Student: The target is a copper-binding protein from Vibrionaceae.

Target sequence: MKVFTLLALTLALSSTTAFAAGDHAGMNHDSMDMKNMADMDHSKMNHGKMEHGAMMSAVGMPAPAEQATQTIQVSLSDDMKLKFEPSLNLKQGDIVRFVIINNGQIPHEFSIGSIDEQKKHRDMMRSMPNMEHSDGSTISLKSGEKGEITWHFMGQPFVEVACNIPGHAEAGMKMNFVLAAK

Starting minibinder: EEESEDETPEVMREFFQALAELLKQLKEGKIEKKEYLEQVKEAKELIEERMAAAKRKIASADSPAARVSARRRYEAYPGLMTHLEWLMAEAEQ

Structure prediction before any mutation:
Amino acid sequence: MKVFTLLALTLALSSTTAFAAGDHAGMNHDSMDMKNMADMDHSKMNHGKMEHGAMMSAVGMPAPAEQATQTIQVSLSDDMKLKFEPSLNLKQGDIVRFVIINNGQIPHEFSIGSIDEQKKHRDMMRSMPNMEHSDGSTISLKSGEKGEITWHFMGQPFVEVACNIPGHAEAGMKMNFVLAAK
Amino acid sequence: EEESEDETPEVMREFFQALAELLKQLKEGKIEKKEYLEQVKEAKELIEERMAAAKRKIASADSPAARVSARRRYEAYPGLMTHLEWLMAEAEQ
């Protein structure tokens, strides 16, 4: 039985065709002015630790796991939702060890950043299919894989956690939250 | 006023759950690689048709709000297309 044939029939029956004539098409350009693709040469910057590799984010930086005062479990799954145990209730200055597992059949990612950083990350991911991306803010996990990120939250209070594999955040695999004041 | 749910998170989620089910069938030996790739190709064609329809809605929008809504629907599909291309490339290894 063809899985997508059944899905296509369902979606086609729900389609509508009402149009209104527009005077012009809107010009909506994706910004191609991102000069800072994640293509950085770290070999000449004495790259010794993650912090030295300039993984600076507007919402914090990586930290050693032994500095964490909280551990949060993250479940990634094919229902395109991020599940946290315990639920996120984070403050400025918190150092959190995230333990992540991919319980799905397809690859997933867990990434921490500002809303703008995550949007740029998703744009980059669309240009580099089949590449695994792991750094201090992001970990990619194949089906059944487990990993960790320890993050020191500081800076801007508006945080997005997401799977930035193409299409996943758009399907709901992201969560925005605000860091409480310390 | 007509509303479409084609580009909503729920519709996108259904696409990815269908992809996950298809991959599970391949891993369990219920379908062969050739049928898997054929179904992924058919999903690609479906998404291409929906992208073209969304693009026509952008061009025919009669207000800034209608244009933003139609563009948002269009922007949901590029990630799906990339993911399908990734699945095809991996299976061809």
């Amino acid at each position: 039985m063809k899985v997508f044939t059944l899905l296509a029939l369902t979606l086609a029956l729900s389609s509508t065709t009402a149009f209104a004539a527009g005077d012009h098409a809107g010009m909506n350009h994706d910004s191609m002015d991102m000069k800072n693709m994640a293509d950085m040469d770290h070999s000449k910057m004495n790259h010794g630790k993650m912090e030295h590799g300039a993984m600076m984010s507007a919402v914090g930086m990586p930290a050693p796991a032994e500095q964490a005062t909280q551990t949060i479990q993250v479940s990634l799954s094919d229902d395109m939702k991020l599940k946290f145990e315990p639920s996120l209730n984070l403050k400025q200055g918190d150092i959190v060890r995230f333990v992540i597992i991919n319980n799905g059949q397809i690859p997933h990612e867990f990434s921490i950043g500002s809303i703008d950083e995550q949007k740029k990350h998703r744009d980059m991911m669309r240009s580099m299919p089949n590449m695994e991306h792991s750094d201090g803010s992001t970990i990619s996990l194949k089906s059944g894989e487990k990993g960790e990120i320890t993050w020191h939250f500081m800076g801007q209070p508006f945080v997005e956690v997401a799977c930035n594999i193409p299409g996943h955040a758009e399907a709901g695999m992201k969560m925005n939250f605000v860091l409480a004041a310390k | 006023e007509e509303e479409s749910e084609d580009e909503t998170p729920e519709v996108m989620r259904e696409f990815f759950q269908a992809l996950a089910e298809l991959l599970k069938q391949l891993k369990e030996g219920k379908i062969e690689k050739k049928e898997y790739l054929e179904q992924v190709k058919e999903a690609k064609e479906l998404i291409e048709e929906r992208m073209a329809a969304a693009k026509r809605k952008i061009a025919s929008a009669d207000s800034p709000a209608a244009r933003v809504s139609a563009r948002r629907r269009y922007e949901a599909y590029p990630g799906l297309m990339t993911h399908l291309e990734w699945l095809m490339a991996e299976a061809e290894q």

Tutor: All structures and outcomes here are computed predictions, not measurements.

Student: Binder Arg50, in helix 2, lies against target Leu11 and hydrogen-bonds to its backbone. What does Arg50 to Asn do?

Tutor: It is predicted to be neutral, so the starting design remains the parent. The shorter Asn only grazes Leu11 and the binder shifts, suggesting that this hydrogen bond is dispensable.

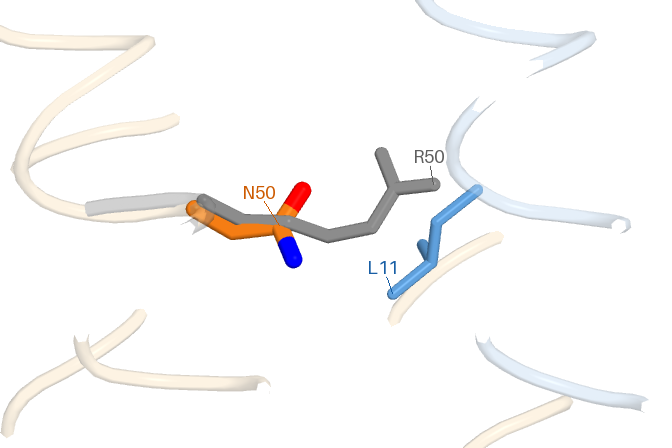
Arg50 to Asn beside target Leu11, with the old side chain gray, the new one orange and the target blue. The close-ups each come from a single predicted structure, whose polar contacts are dashed; the description keeps to bonds found in a majority of the models.

Student: Binder Pro9, in helix 1, just brushes target Glu170 and Ala171. What about Pro9 to Ile?

Tutor: That design ranks higher and becomes the parent. Ile brushes the same residues plus target Gly172, and the binder repositions. Such light contacts hardly explain the gain; replacing proline may favor the helix by restoring a backbone hydrogen-bond donor.

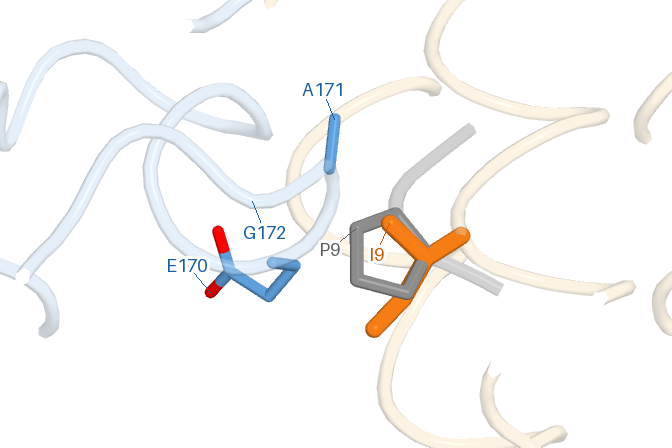
Pro9 to Ile near target Glu170, Ala171 and Gly172.

Student: And Glu3 to Gln, in a binder loop with no lasting target contact?

Tutor: It ranks about level, and the parent stays. Gln finds no steady partner either, which may be why removing the charge matters little.

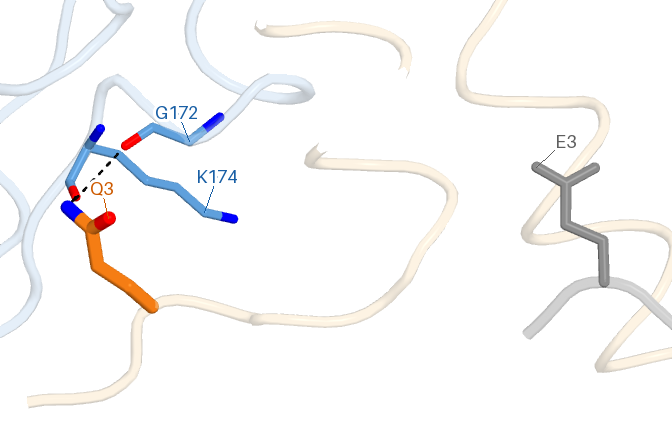
Glu3 to Gln, with target Gly172 and Lys174.

Student: Binder Arg72, in helix 3, also lacks a steady target partner. How does Arg72 to Phe fare?

Tutor: Predicted affinity is essentially unchanged, so Arg stays. The ring does not engage the target, and presumably gains nothing without a surface to cover.

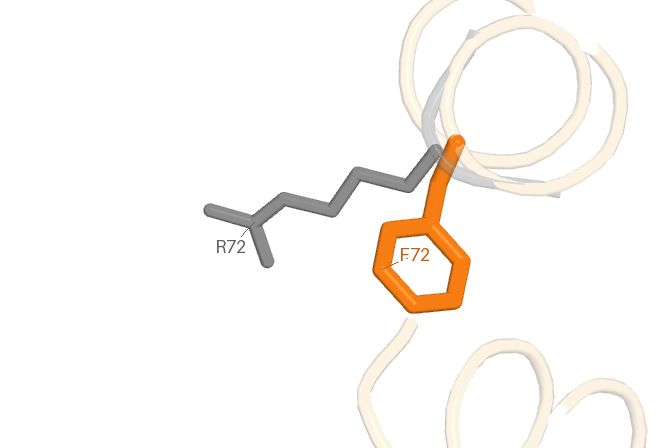
Arg72 to Phe, with no target residue close enough to show.

Student: Binder Glu42, in helix 2, grazes target Lys2 in this parent. What about Glu42 to Phe?

Tutor: The change is predicted to be neutral and is not kept. Phe settles against target Phe4 and Ala8, but binder Leu22 loses target Val3, and binder Leu23 loses target Ile106. The nonpolar gains and losses may cancel.

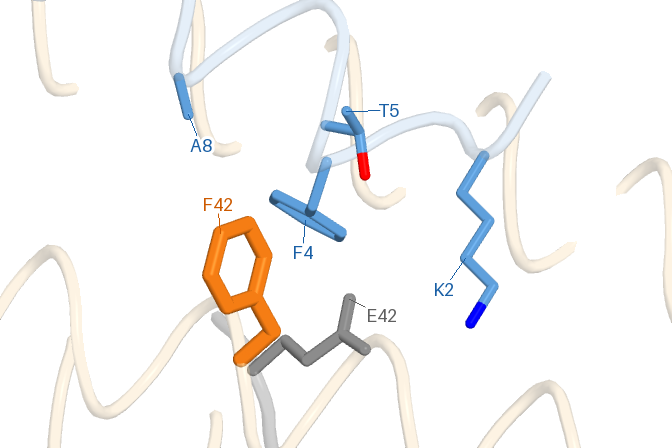
Glu42 to Phe among target Lys2, Phe4, Thr5 and Ala8.

Student: What of Gln25 to Leu, where binder helix 1 skims target Met1 and Val3?

Tutor: It ranks alongside the parent, which is retained. Leu only skims Val3, probably burying too little surface to benefit from being hydrophobic.

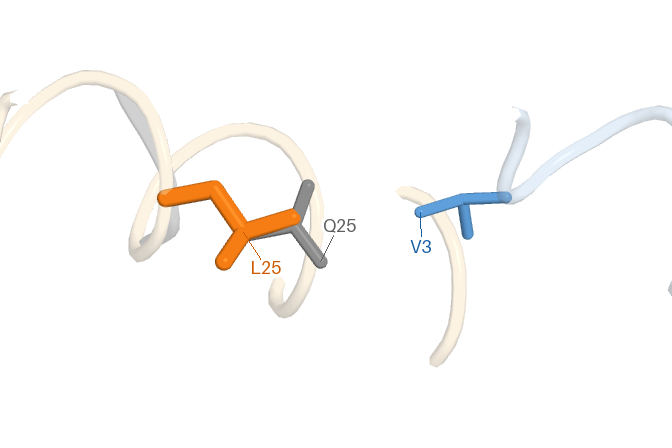
Gln25 to Leu near target Val3.

Student: Binder Lys27, in helix 1, hydrogen-bonds to the backbone of target Gln105. What happens with Lys27 to Ile?

Tutor: Affinity is expected to stay similar, and Lys remains. The Ile side chain cannot form that bond and has no stable target contact. The bond may be worth little because water competes for it.

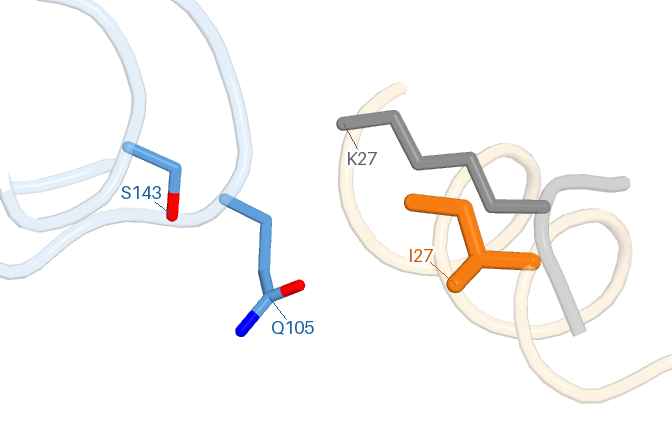
Lys27 to Ile, with target Gln105 and Ser143.

Student: Binder Phe16, in helix 1, nestles among target Met80, Gly167, His168 and Ala171. What about Phe16 to Ile?

Tutor: It is predicted to be neutral, so Phe is kept. Ile holds only Met80 and His168, while binder Met12 picks up Gly167 as the binder moves. A smaller hydrophobic residue seems adequate, perhaps because its neighbor compensates.

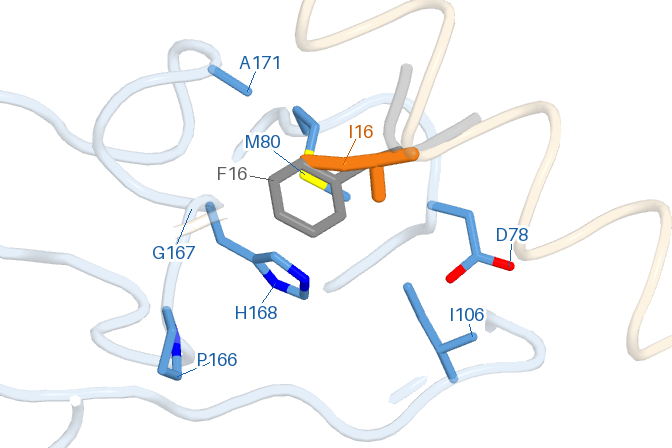
Phe16 to Ile amid target residues including Met80, Gly167, His168 and Ala171.

Student: Next door, binder Phe15 rests against target Phe4 and Leu7. How does Phe15 to Leu compare?

Tutor: The designs rank about equally, and the parent stands. Leu reaches both partners, suggesting that nonpolar bulk suffices without an aromatic ring.

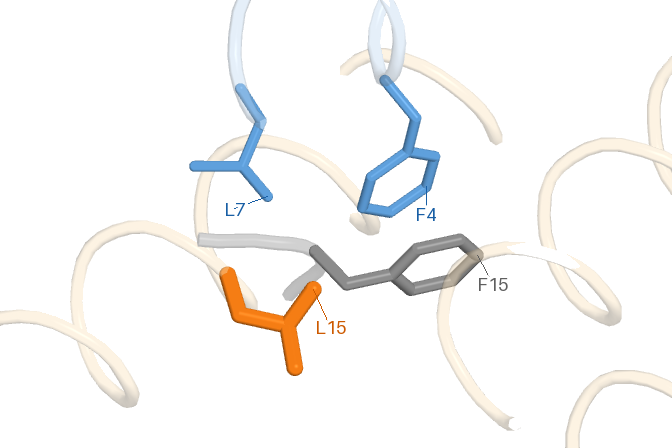
Phe15 to Leu beside target Phe4 and Leu7.

Student: Binder Leu19, a turn along, also touches target Phe4. What does Leu19 to Trp do?

Tutor: It is predicted neither to stabilize nor to destabilize the complex, and is set aside. Trp trades Phe4 for target Ile106, which binder Leu23 no longer contacts. The large ring appears to redistribute packing without improving it.

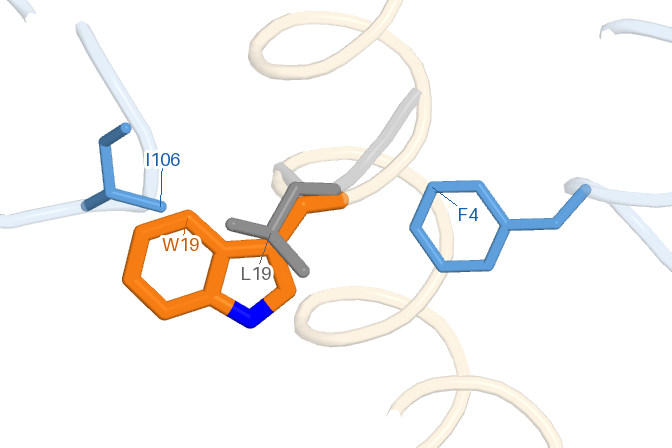
Leu19 to Trp, with target Phe4 and Ile106.

Student: Binder Glu2 sits in a loop without persistent target contact. What about Glu2 to Arg?

Tutor: The charge reversal is predicted to be neutral, leaving the parent in place. Arg is likewise unengaged, so charge here probably matters little.

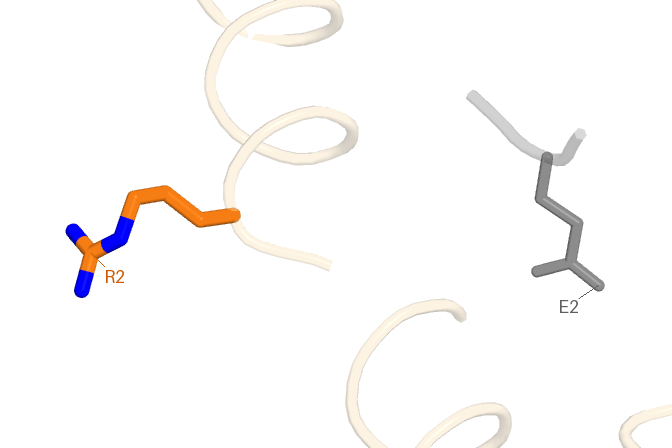
Glu2 to Arg, with no target residue near enough to draw.

Student: Binder Leu23, in helix 1, leans on target Ile106. How does Leu23 to Thr fare?

Tutor: It is a better predicted binder and becomes the parent. Thr keeps the Ile106 contact in a shifted arrangement. Binder Lys27 adds a hydrogen bond to target Gln105, while binder His83 loses its bond to target His168. The smaller side chain may let the helix sit more comfortably against this target loop.

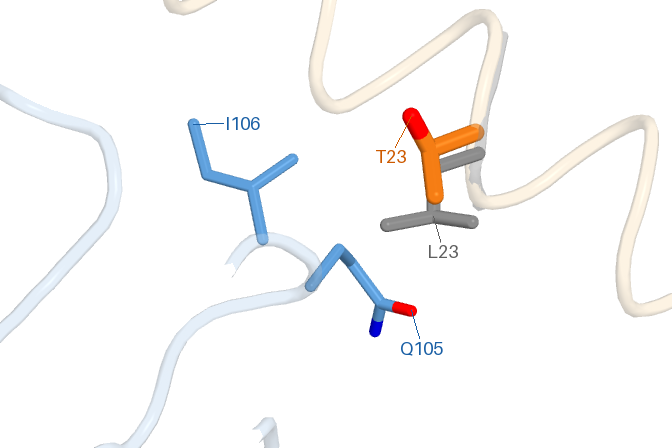
Leu23 to Thr beside target Gln105 and Ile106.

Student: Binder Ala20, in the same helix, sits against target Asp78. What about Ala20 to Gln?

Tutor: It is predicted to be strongly deleterious, so Ala stays. Gln contacts target Asp78 and Ile106 and hydrogen-bonds to the Asp78 backbone. However, the binder shifts: its Ile9, Gln17 and Thr23 lose target Ala171, Asp79 and Ile106, respectively, and its Arg13 approaches the similarly positive target Lys81. The longer side chain likely wedges the helix out of place, costing more than the new bond repays.

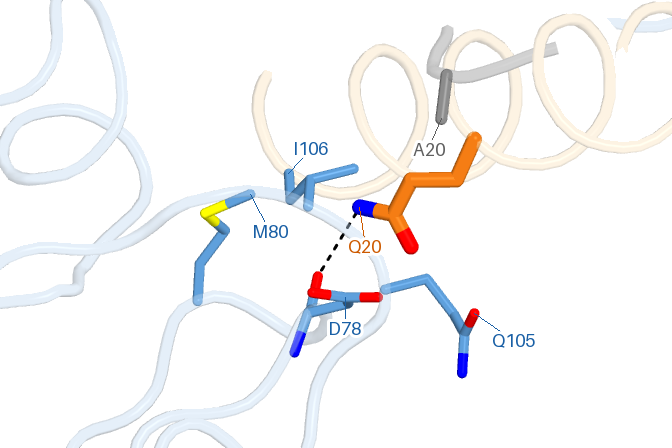
Ala20 to Gln among target Asp78, Met80, Gln105 and Ile106.

Student: And Gln17 to Leu, where binder helix 1 meets target Asp79?

Tutor: The ranking hardly moves, and Gln remains. Leu touches both Asp79 and target Asp78, but acidic neighbors probably offer a hydrophobic side chain little reward.

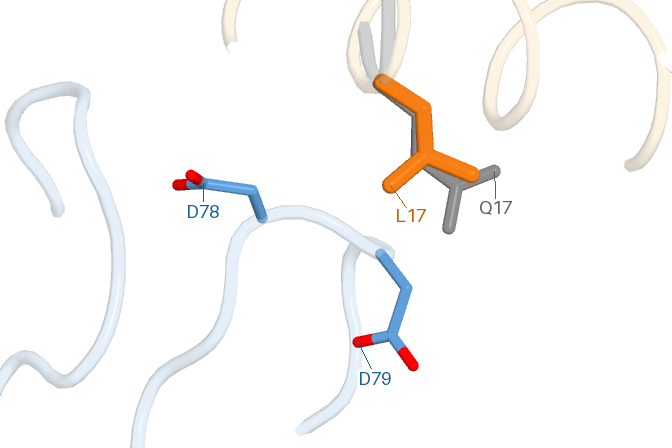
Gln17 to Leu beside target Asp78 and Asp79.

Student: Binder Arg50 now touches target Leu11 and hydrogen-bonds to target Ser15. What does Arg50 to Tyr do?

Tutor: It is predicted to be neutral and is not adopted. Tyr lies against target Leu11 and Phe19 without the Ser15 bond, and binder Leu46 loses Leu11. Together with the Asn design, this suggests a tolerant position.

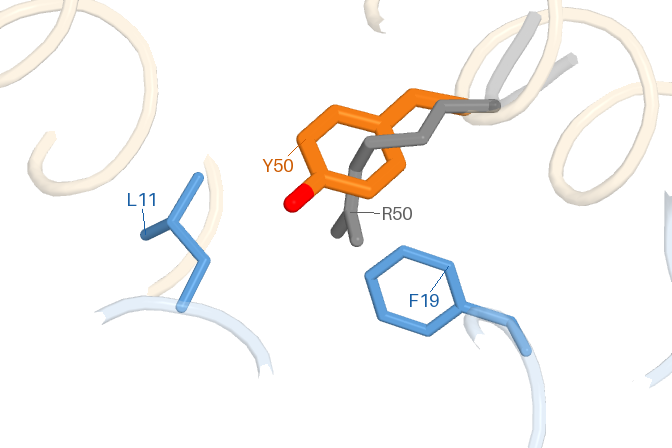
Arg50 to Tyr beside target Leu11 and Phe19.

Student: Which design is best overall?

Tutor: The one carrying Pro9 to Ile and Leu23 to Thr. It ranks far higher than the start, and its interface is predicted with confidence.

Its sequence: EEESEDETIEVMREFFQALAELTKQLKEGKIEKKEYLEQVKEAKELIEERMAAAKRKIASADSPAARVSARRRYEAYPGLMTHLEWLMAEAEQ

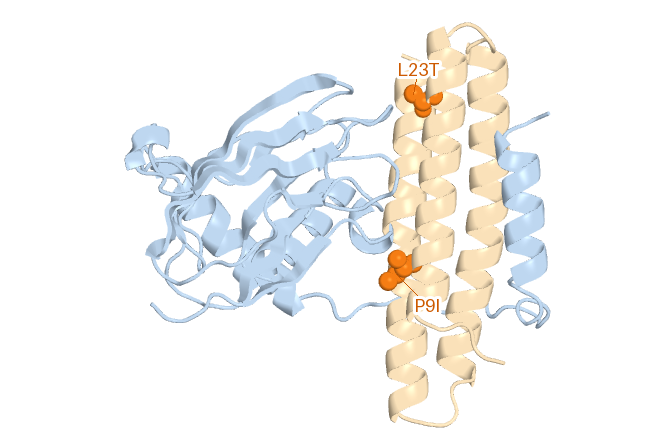
The whole complex, with the target pale blue, the binder pale orange, and binder Ile9 and Thr23 as orange spheres.

Student: What does this target want from a binder?

Tutor: The predictions favor an interface carried mainly by binder helix 1. Its nonpolar Val11, Phe15, Ala18, Leu19 and Leu22 cover the target helix bearing Val3, Phe4, Leu7 and Leu11, helped by binder helix 2. Binder Met12 and Phe16 meet the patch around target Met80, His168 and Ala171, while binder Arg13 bonds to the backbone of target Asp79. In binder helix 3, Thr82, His83 and Trp86 gather around target Pro166. Many of these positions are untested.

On the binder, the predictions prefer Ile over Pro at position 9, Thr over Leu at 23, and small Ala over Gln at 20. Positions 15 and 16 each tolerate a smaller hydrophobic residue. Changes away from the interface, or ones that merely trade contacts, offer little predicted benefit. Above all, the predictions argue against a long side chain at position 20, even one that adds a hydrogen bond.